Student: The target is ferrous iron transport protein A, with this sequence: MTLRDIKIGGKCKISCIKLRDDTARRLEMLGLTQKTPVQLLNKKKSGAVIVKVRGTRFAFGREIAEGIEVSED

The starting antibody Fv is: VH: QVQLPESGPRLVKPSETLSLTCSVSGESISSGDAQYTWIRQHPGKGLEWIGNILNPRFITYSPSLKTRLTISIDTSKNQFYLRLNSATAADTAVYYCARDVLTIDPKSNDIVANVVWGQGTTVTVSS VL: DIVMTQSPLSLPVTPGEPASISCRSSQSLLISSRNALLDWYLQKPGQSPQLLIYLLSNRASGVPDRFSGSGSGTYFTLKISRVEAEDVGVYYCMQTLEDPYTFGQGTKVEIK

Predicted structure:
Amino acid sequence: MTLRDIKIGGKCKISCIKLRDDTARRLEMLGLTQKTPVQLLNKKKSGAVIVKVRGTRFAFGREIAEGIEVSED
Amino acid sequence: QVQLPESGPRLVKPSETLSLTCSVSGESISSGDAQYTWIRQHPGKGLEWIGNILNPRFITYSPSLKTRLTISIDTSKNQFYLRLNSATAADTAVYYCARDVLTIDPKSNDIVANVVWGQGTTVTVSS
Amino acid sequence: DIVMTQSPLSLPVTPGEPASISCRSSQSLLISSRNALLDWYLQKPGQSPQLLIYLLSNRASGVPDRFSGSGSGTYFTLKISRVEAEDVGVYYCMQTLEDPYTFGQGTKVEIK
């Protein structure tokens, strides 16, 4: 299941990142690593998501959101 | 270009409600792309975060203010609001609205901070 | 709440000089070995605060490369390699690790 599959308001944890190496490395530099808690705040028709990680809000486009695999809490 | 003008009464009497509006232009707040934030700055002092709203389900308040504080949104008017009940002189400040979110540009892989502040509006609480 | 403490609170400078402002947090802001949820803002006289540095060391759009941010888990530094007259104002650090977001007290940079 990916970040796109989480219900709005749902909490999850990152299990792995299936994106090109440079994108995955960038996400890891932002602290988006295995077992990192994430809360989904919004989903857009375009496929973009807004998430809360710690105190920070990220907007990820569809490609990035579909490449972040998660497990529900 | 996103702009965030603040508006509301400049003078509020003690015990009354301080009410401010942030009008968002250059984007639709119903899109849910960013969070919108209220910050204030007391005379001659630093900045204080008041709270933020993404949508009606996700509102966060400063613990020191939350018993008096309501932040709300009206997507049809593209506005969000601050209400602070039981105003005192300590609430005299310049009030800012702001918008922020971090994104990753899918082509460049750069982290982009999308931060815009309004110009601020001064509210004086005085008897 | 995470307490942010800036030093110095007032920093008179001469144009062309380097300047350094520190910020200390009451708990670690690290999110990885090389990154922290620490931002820097500049409020020029009569203006709104503007984002200068985000995520420890990333310059916001349009910010000159004379500004740099660095730090470790609880201690952070903003450096201006050569101060210019347009750099006067109040500098704030801010943490976004947890709600409520909190700011340092501000450092007023002014020309001697």

Tutor: All the structures and binding effects we discuss are computed predictions, not measurements.

Student: Numbering each chain sequentially, the first variant has light-chain Asn35Val and Tyr101Thr. Asn35 hydrogen-bonds to the target's Met29 backbone, and Tyr101 to its Gly55 backbone and Arg57. How does predicted affinity compare with the starting design's?

Tutor: It falls short, and no reliable pose emerges. Valine's side chain cannot hydrogen-bond, and threonine probably cannot reach as far as tyrosine, so either could be responsible.

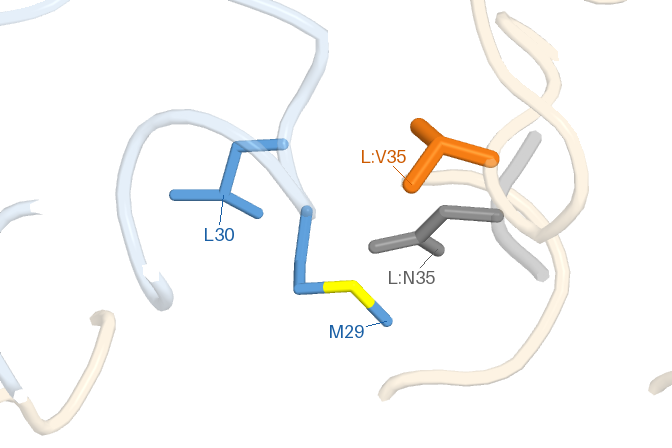
Light-chain Asn35Val beside target Met29 and Leu30, with old side chains gray, new ones orange and target residues blue. In every panel, a dashed line is a polar contact in that particular model; the text counts only contacts that most of the models share.

Student: Heavy-chain Leu102 lies against target Thr56 and Phe58, and heavy-chain Ile111 against target Arg26 and Leu30. Is predicted binding gained or reduced with Leu102Asp and Ile111Leu?

Tutor: Reduced, the prediction says, with the binding geometry uncertain. Putting a charge against an aromatic ring seems the likelier cost, though the mutations aren't separated.

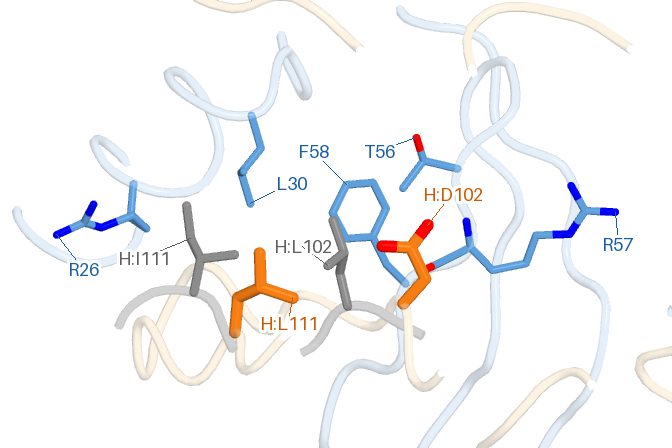
Heavy-chain Leu102Asp and Ile111Leu overlaid on the earlier pose, near target Arg26, Leu30, Thr56 and Phe58.

Student: Heavy-chain Pro106 grazes target Arg20, and light-chain Asp99 forms salt bridges with target Lys52 and Arg57. Would Pro106Tyr with Asp99Tyr be expected to raise or lower binding?

Tutor: Lower it, most likely. The complex is too uncertain to read, but neutral tyrosine cannot replace those salt bridges, and losing proline may loosen its loop.

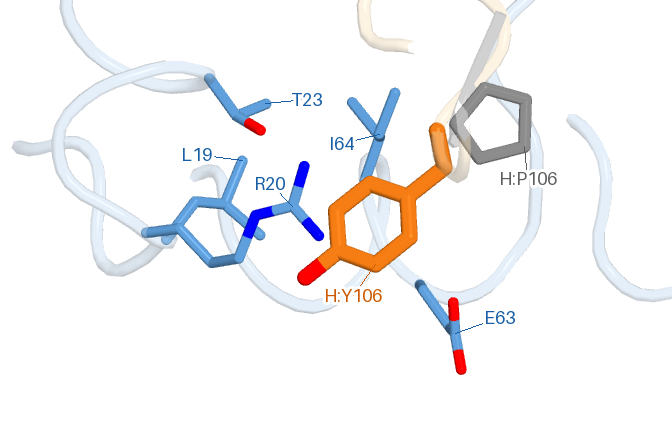
Heavy-chain Pro106Tyr near target Arg20, Thr23, Glu63 and Ile64.

Student: In the heavy chain, Asp33 pairs with target Lys44, Val101 touches target Arg57 through Ala59, and Ile104 meets target Leu27, Leu30, Phe60 and Ile64. Do Asp33Asn, Val101Thr and Ile104Val compromise modelled binding?

Tutor: Yes, by prediction, and they leave no dependable pose. Each is conservative, but losing a charge, adding polarity and shortening a hydrophobic side chain may add up.

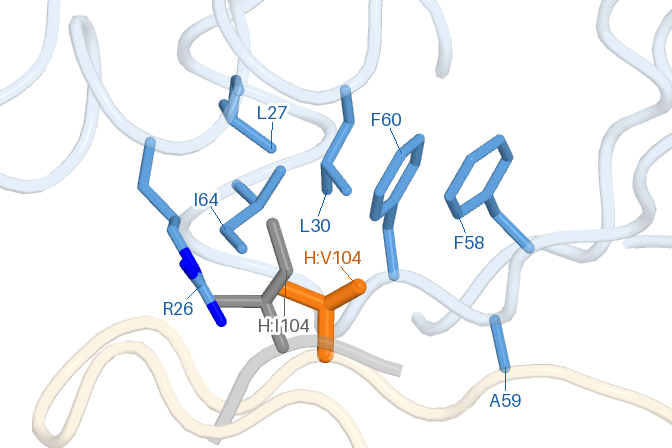
Heavy-chain Ile104Val among target Leu27, Leu30, Phe60 and Ile64.

Student: Heavy-chain Asn109 hydrogen-bonds to target Thr23 and, through backbone, Arg26. Light-chain Ser32 bonds to the target's Met29 backbone. How should Asn109Gly with Ser32Asp rank against the starting design?

Tutor: Far below it in predicted binding, with no trustworthy placement. Glycine has no side chain to offer Thr23, and aspartate probably cannot donate a hydrogen bond as serine can.

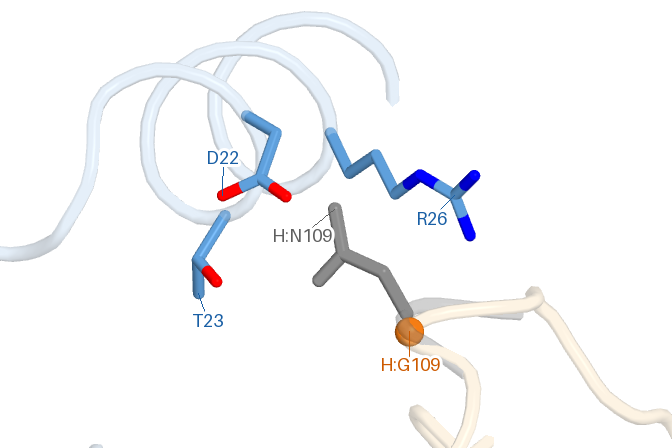
Heavy-chain Asn109Gly beside target Asp22, Thr23 and Arg26.

Student: Next come heavy-chain Leu102Glu and Ile104Val with light-chain Leu97Ser. The heavy-chain pair cover the target's hydrophobic patch around Phe58 and Phe60, while Leu97 rests on target Arg54. Up, down or flat?

Tutor: Sharply down in the prediction, without a settled pose. All three give up hydrophobic surface. Both acids tried at heavy-chain 102 plausibly suit that patch poorly, though neither appears alone.

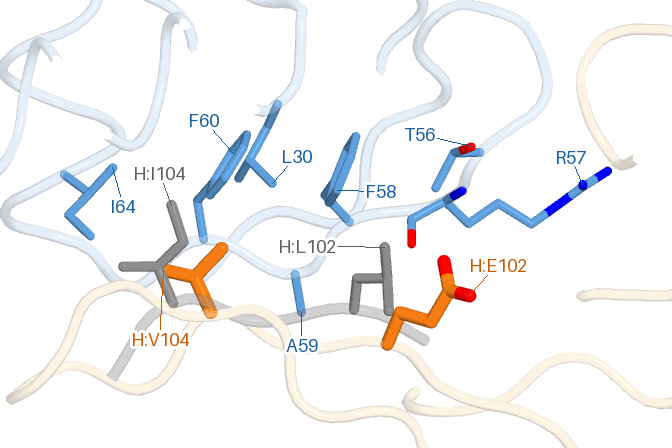
Heavy-chain Ile104Val and Leu102Glu near target Thr56, Phe58, Phe60 and Ile64.

Student: Heavy-chain Gln35 hydrogen-bonds to target Arg57, and light-chain Leu97 lies along target Arg54. How does Gln35Lys with Leu97Gln compare with the starting design?

Tutor: It falls far short in predicted affinity, and its docking is unclear. Lysine would put a positive charge beside Arg57, so repulsion is a reasonable guess, and glutamine may pack less well than leucine.

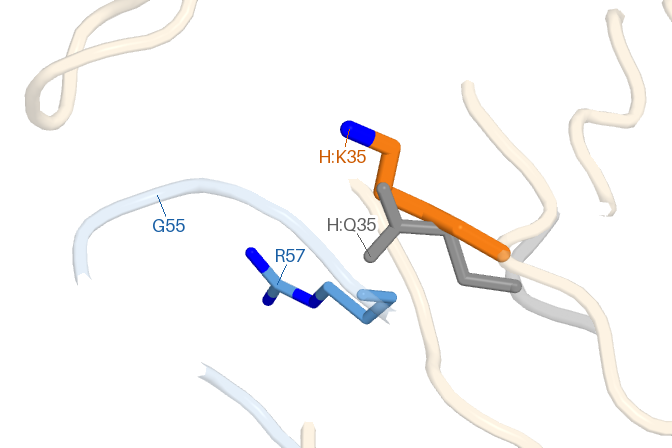
Heavy-chain Gln35Lys overlaid on the earlier pose, beside target Gly55 and Arg57.

Student: Heavy-chain Ile104 sits among target Leu27, Leu30, Phe60 and Ile64, and light-chain Ile31 touches target Leu30, Gly31 and Arg54. Is computed binding gained or reduced with Ile104Leu and Ile31Val?

Tutor: Gained, as modelled, so both carry forward in the best design so far. Each loses target Leu30 and keeps its other partners. Heavy-chain Asn109 picks up target Asp22, while heavy-chain Asn52 loses its bond to target Arg57. Both positions stay hydrophobic, but the contacts don't explain the gain.

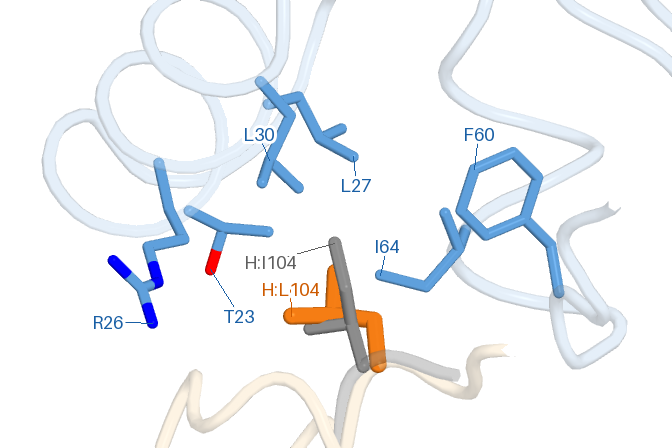
Heavy-chain Ile104Leu among target Leu27, Leu30, Phe60 and Ile64.

Student: In the heavy chain, Thr60 brushes target Arg57, Pro106 brushes target Arg20, and Ser108 has no lasting contact. Would Thr60Asn, Pro106Asp and Ser108Thr be expected to raise or lower binding relative to the best design so far?

Tutor: Lower it, most likely. Asn60 only skims the target and Thr108 stays clear. Asp106 touches target Ile64 but approaches target Glu63, and those like charges may outweigh the contacts gained elsewhere. Losing proline's rigidity could also matter, as with the earlier tyrosine.

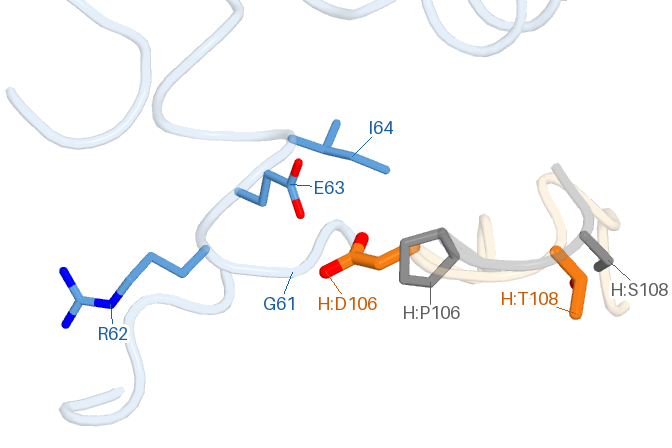
Heavy-chain Pro106Asp and Ser108Thr near target Gly61, Arg62, Glu63 and Ile64.

Student: Heavy-chain Val101 contacts target Arg57, Phe58 and Ala59, and light-chain Leu37 contacts target Arg54. Do Val101Tyr and Leu37Ala compromise modelled binding?

Tutor: Yes, they are predicted to. Tyr101 loses target Phe58, Ala37 has no steady partner, and heavy-chain Leu104 comes away from target Phe60 and Ile64. The ring may displace its loop, while alanine seems too short to reach.

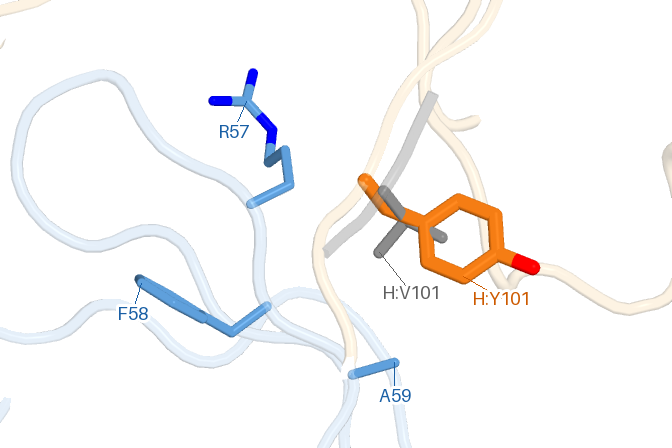
Heavy-chain Val101Tyr beside target Arg57, Phe58 and Ala59.

Student: Heavy-chain Leu54 touches target Leu41, heavy-chain Ile111 touches target Arg26 and Leu30, and light-chain Val31 touches target Gly31 and Arg54. How should Leu54Phe, Ile111Pro and Val31Phe together be ranked?

Tutor: Far above the best design so far in predicted binding, so all three are kept. Phe54 extends to target Asn42 and Ile50, and Phe31 adds target Leu30, Val53 and Phe58. Pro111 keeps only Leu30, but neighbouring heavy-chain Asp110 gains a salt bridge to target Arg26, and heavy-chain Ser108 a backbone hydrogen bond to it. The rings may fill spare room while proline reshapes the loop, though credit can't be divided.

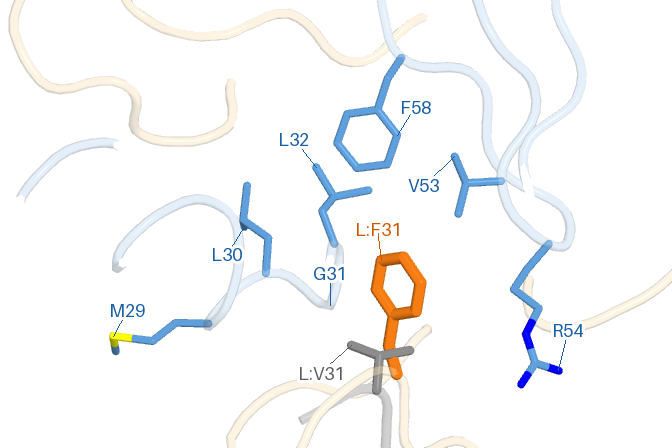
Light-chain Val31Phe among target Leu30, Gly31, Val53, Arg54 and Phe58.

Student: In the heavy chain, Gln35 bonds to target Arg57, Asp110 pairs with target Arg26, and Pro111 rests on target Leu30. Up, down or flat for Gln35Tyr, Asp110Gln and Pro111Trp?

Tutor: Steeply down, by computation, with no credible pose. Glutamine cannot keep the salt bridge, and the two bulky rings may crowd the interface.

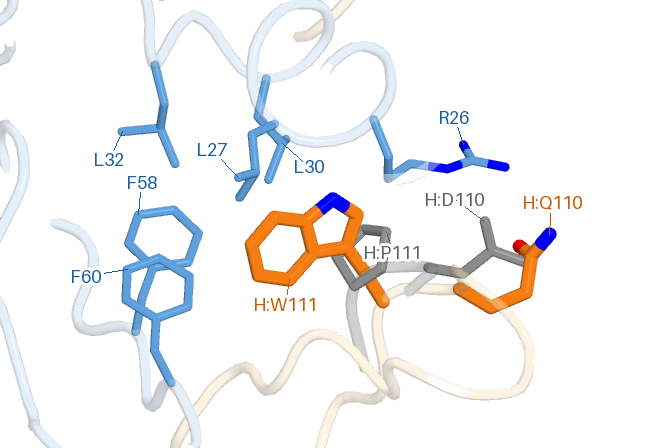
Heavy-chain Pro111Trp and Asp110Gln near target Arg26, Leu27 and Leu30.

Student: Heavy-chain Val101 now touches just target Arg57, heavy-chain Pro111 touches target Leu30, and light-chain Phe31 nestles by target Leu30, Val53 and Phe58. How does the variant with Val101Asp, Pro111Ile and Phe31Tyr compare?

Tutor: It falls well short in predicted affinity, and its pose is unresolved. Aspartate near arginine sounds attractive, but burying a charge, or tyrosine's hydroxyl, can be costly. Restoring isoleucine might also undo the loop's arrangement around target Arg26.

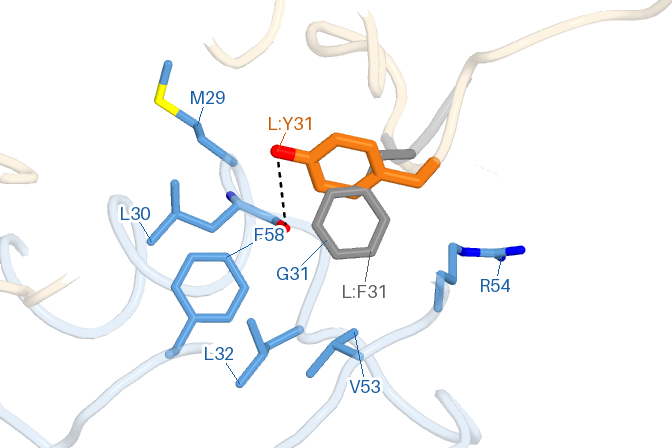
Light-chain Phe31Tyr among target Leu30, Val53, Arg54 and Phe58.

Student: Heavy-chain Phe58 covers target Ile8, Gly9 and Leu41. Light-chain Ser32 bonds to the target's Met29 backbone, and light-chain Arg34 grazes that residue. Is predicted binding gained or reduced with Phe58Tyr, Ser32Arg and Arg34Pro?

Tutor: Greatly reduced in the model. Tyr58 trades target Ile8 and Gly9 for Gln39 and Lys52, perhaps because its hydroxyl prefers polar company. Arg32 and Pro34 both contact Met29, but serine's hydrogen bond is gone. Heavy-chain Leu104 also loses target Ile64, suggesting a wider shift.

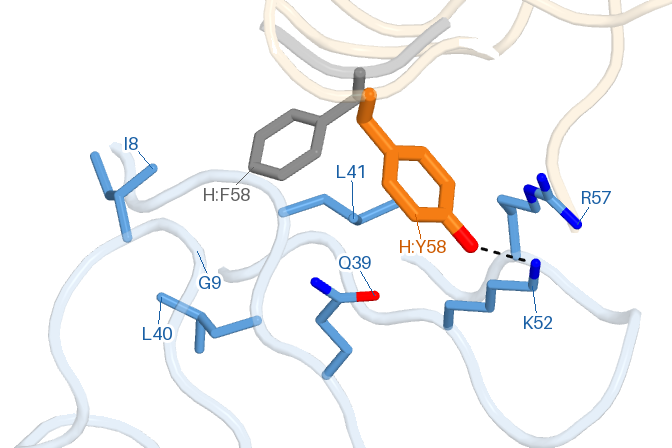
Heavy-chain Phe58Tyr near target Ile8, Gly9, Gln39, Leu41 and Lys52.

Student: In the light chain, Ser32, Asn35 and Tyr101 hydrogen-bond to the target backbone at Met29, Leu30 and Gly55 respectively, and Tyr101 also bonds to target Arg57. Would Ser32Ala, Asn35Asp and Tyr101Leu be predicted to raise or lower binding?

Tutor: Lower it greatly, most likely. Ala32 still touches Met29, but Asp35 and Leu101 make only glancing contact, and all those bonds vanish. None of the new side chains is a hydrogen-bond donor, which exposed backbone carbonyls here probably need.

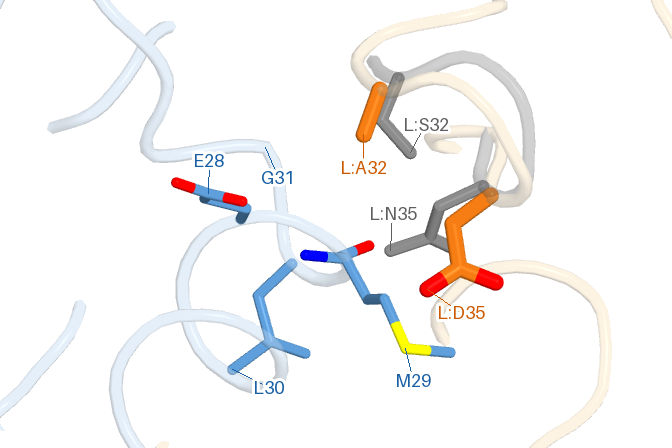
Light-chain Ser32Ala and Asn35Asp beside target Glu28, Met29, Leu30 and Gly31.

Student: Heavy-chain Asn55 just brushes target Leu41, and light-chain Phe31 contacts target Leu30, Gly31, Val53, Arg54 and Phe58. Do Asn55Pro and Phe31Val compromise computed binding?

Tutor: No, they are a predicted improvement, and both join the best design so far. Pro55 makes no steady contact, Val31 keeps only Gly31 and Arg54, and light-chain Asn35 moves its bond from target Leu30 back to Met29. The contacts don't account for the gain. Proline may stiffen the loop carrying heavy-chain Phe54, and the light-chain ring appears dispensable in this combination.

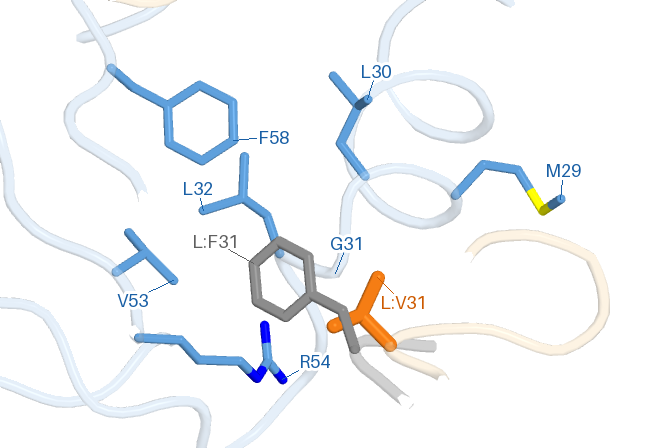
Light-chain Phe31Val among target Leu30, Gly31, Val53, Arg54 and Phe58.

Student: Heavy-chain Phe54 lies on target Leu41, Asn42 and Ile50. Heavy-chain Leu102 meets target Thr56 and Phe58, pairing its backbone with target Arg57 and Ala59. How should Phe54Ile with Leu102Trp rank?

Tutor: Far below the best design so far in predicted binding, with no convincing pose. Isoleucine may cover less than the ring did, and tryptophan may be too large to allow the backbone pairing.

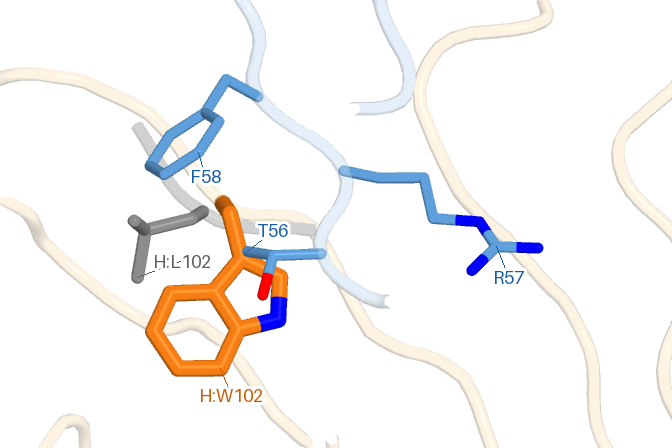
Heavy-chain Leu102Trp beside target Thr56, Arg57 and Phe58.

Student: Which design comes out best overall?

Tutor: The one with heavy-chain Leu54Phe, Asn55Pro, Ile104Leu and Ile111Pro plus light-chain Ile31Val. It is predicted to bind far better than the start, with a confidently modelled interface: VH: QVQLPESGPRLVKPSETLSLTCSVSGESISSGDAQYTWIRQHPGKGLEWIGNIFPPRFITYSPSLKTRLTISIDTSKNQFYLRLNSATAADTAVYYCARDVLTLDPKSNDPVANVVWGQGTTVTVSS VL: DIVMTQSPLSLPVTPGEPASISCRSSQSLLVSSRNALLDWYLQKPGQSPQLLIYLLSNRASGVPDRFSGSGSGTYFTLKISRVEAEDVGVYYCMQTLEDPYTFGQGTKVEIK

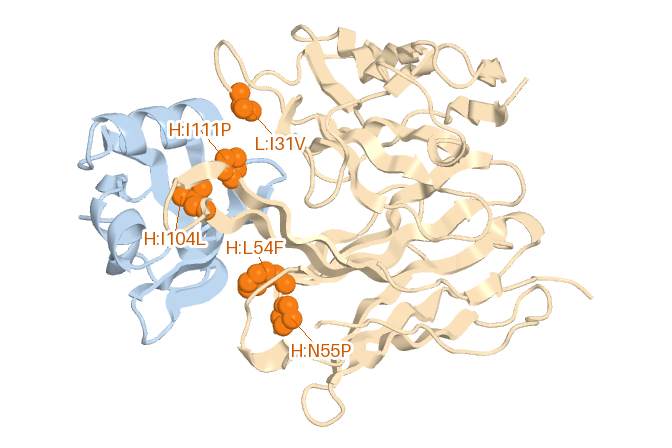
The whole final complex, with the target pale blue, the binder pale orange and side chains that differ from the start as orange spheres.

Student: What does this target want from a binder?

Tutor: The predictions favor hydrophobic side chains of the right size. In the heavy chain, that means phenylalanines at 54 and 58 around target Leu41, leucines at 102 and 104 on target Phe58 and Phe60, and proline at 111 on target Leu30. Valine suffices at light-chain 31, and light-chain Leu37 reaches target Arg54.

They favor acids facing the target's basic residues: heavy-chain Asp33 at Lys44, heavy-chain Asp110 at Arg26, and light-chain Asp99 at Lys52 and Arg57. Light-chain Ser32, Asn35 and Tyr101 supply hydrogen bonds to the target backbone at Met29 and Gly55, while heavy-chain Gln35 and Asn109 bond to target Arg57 and Thr23.

They disfavor losing those donors, placing like charges near target Arg57 or Glu63, and putting acids or bulky rings at heavy-chain 101 and 102. Because every variant combines mutations, each single-position preference remains an inference, and more contacts do not always mean better predicted binding.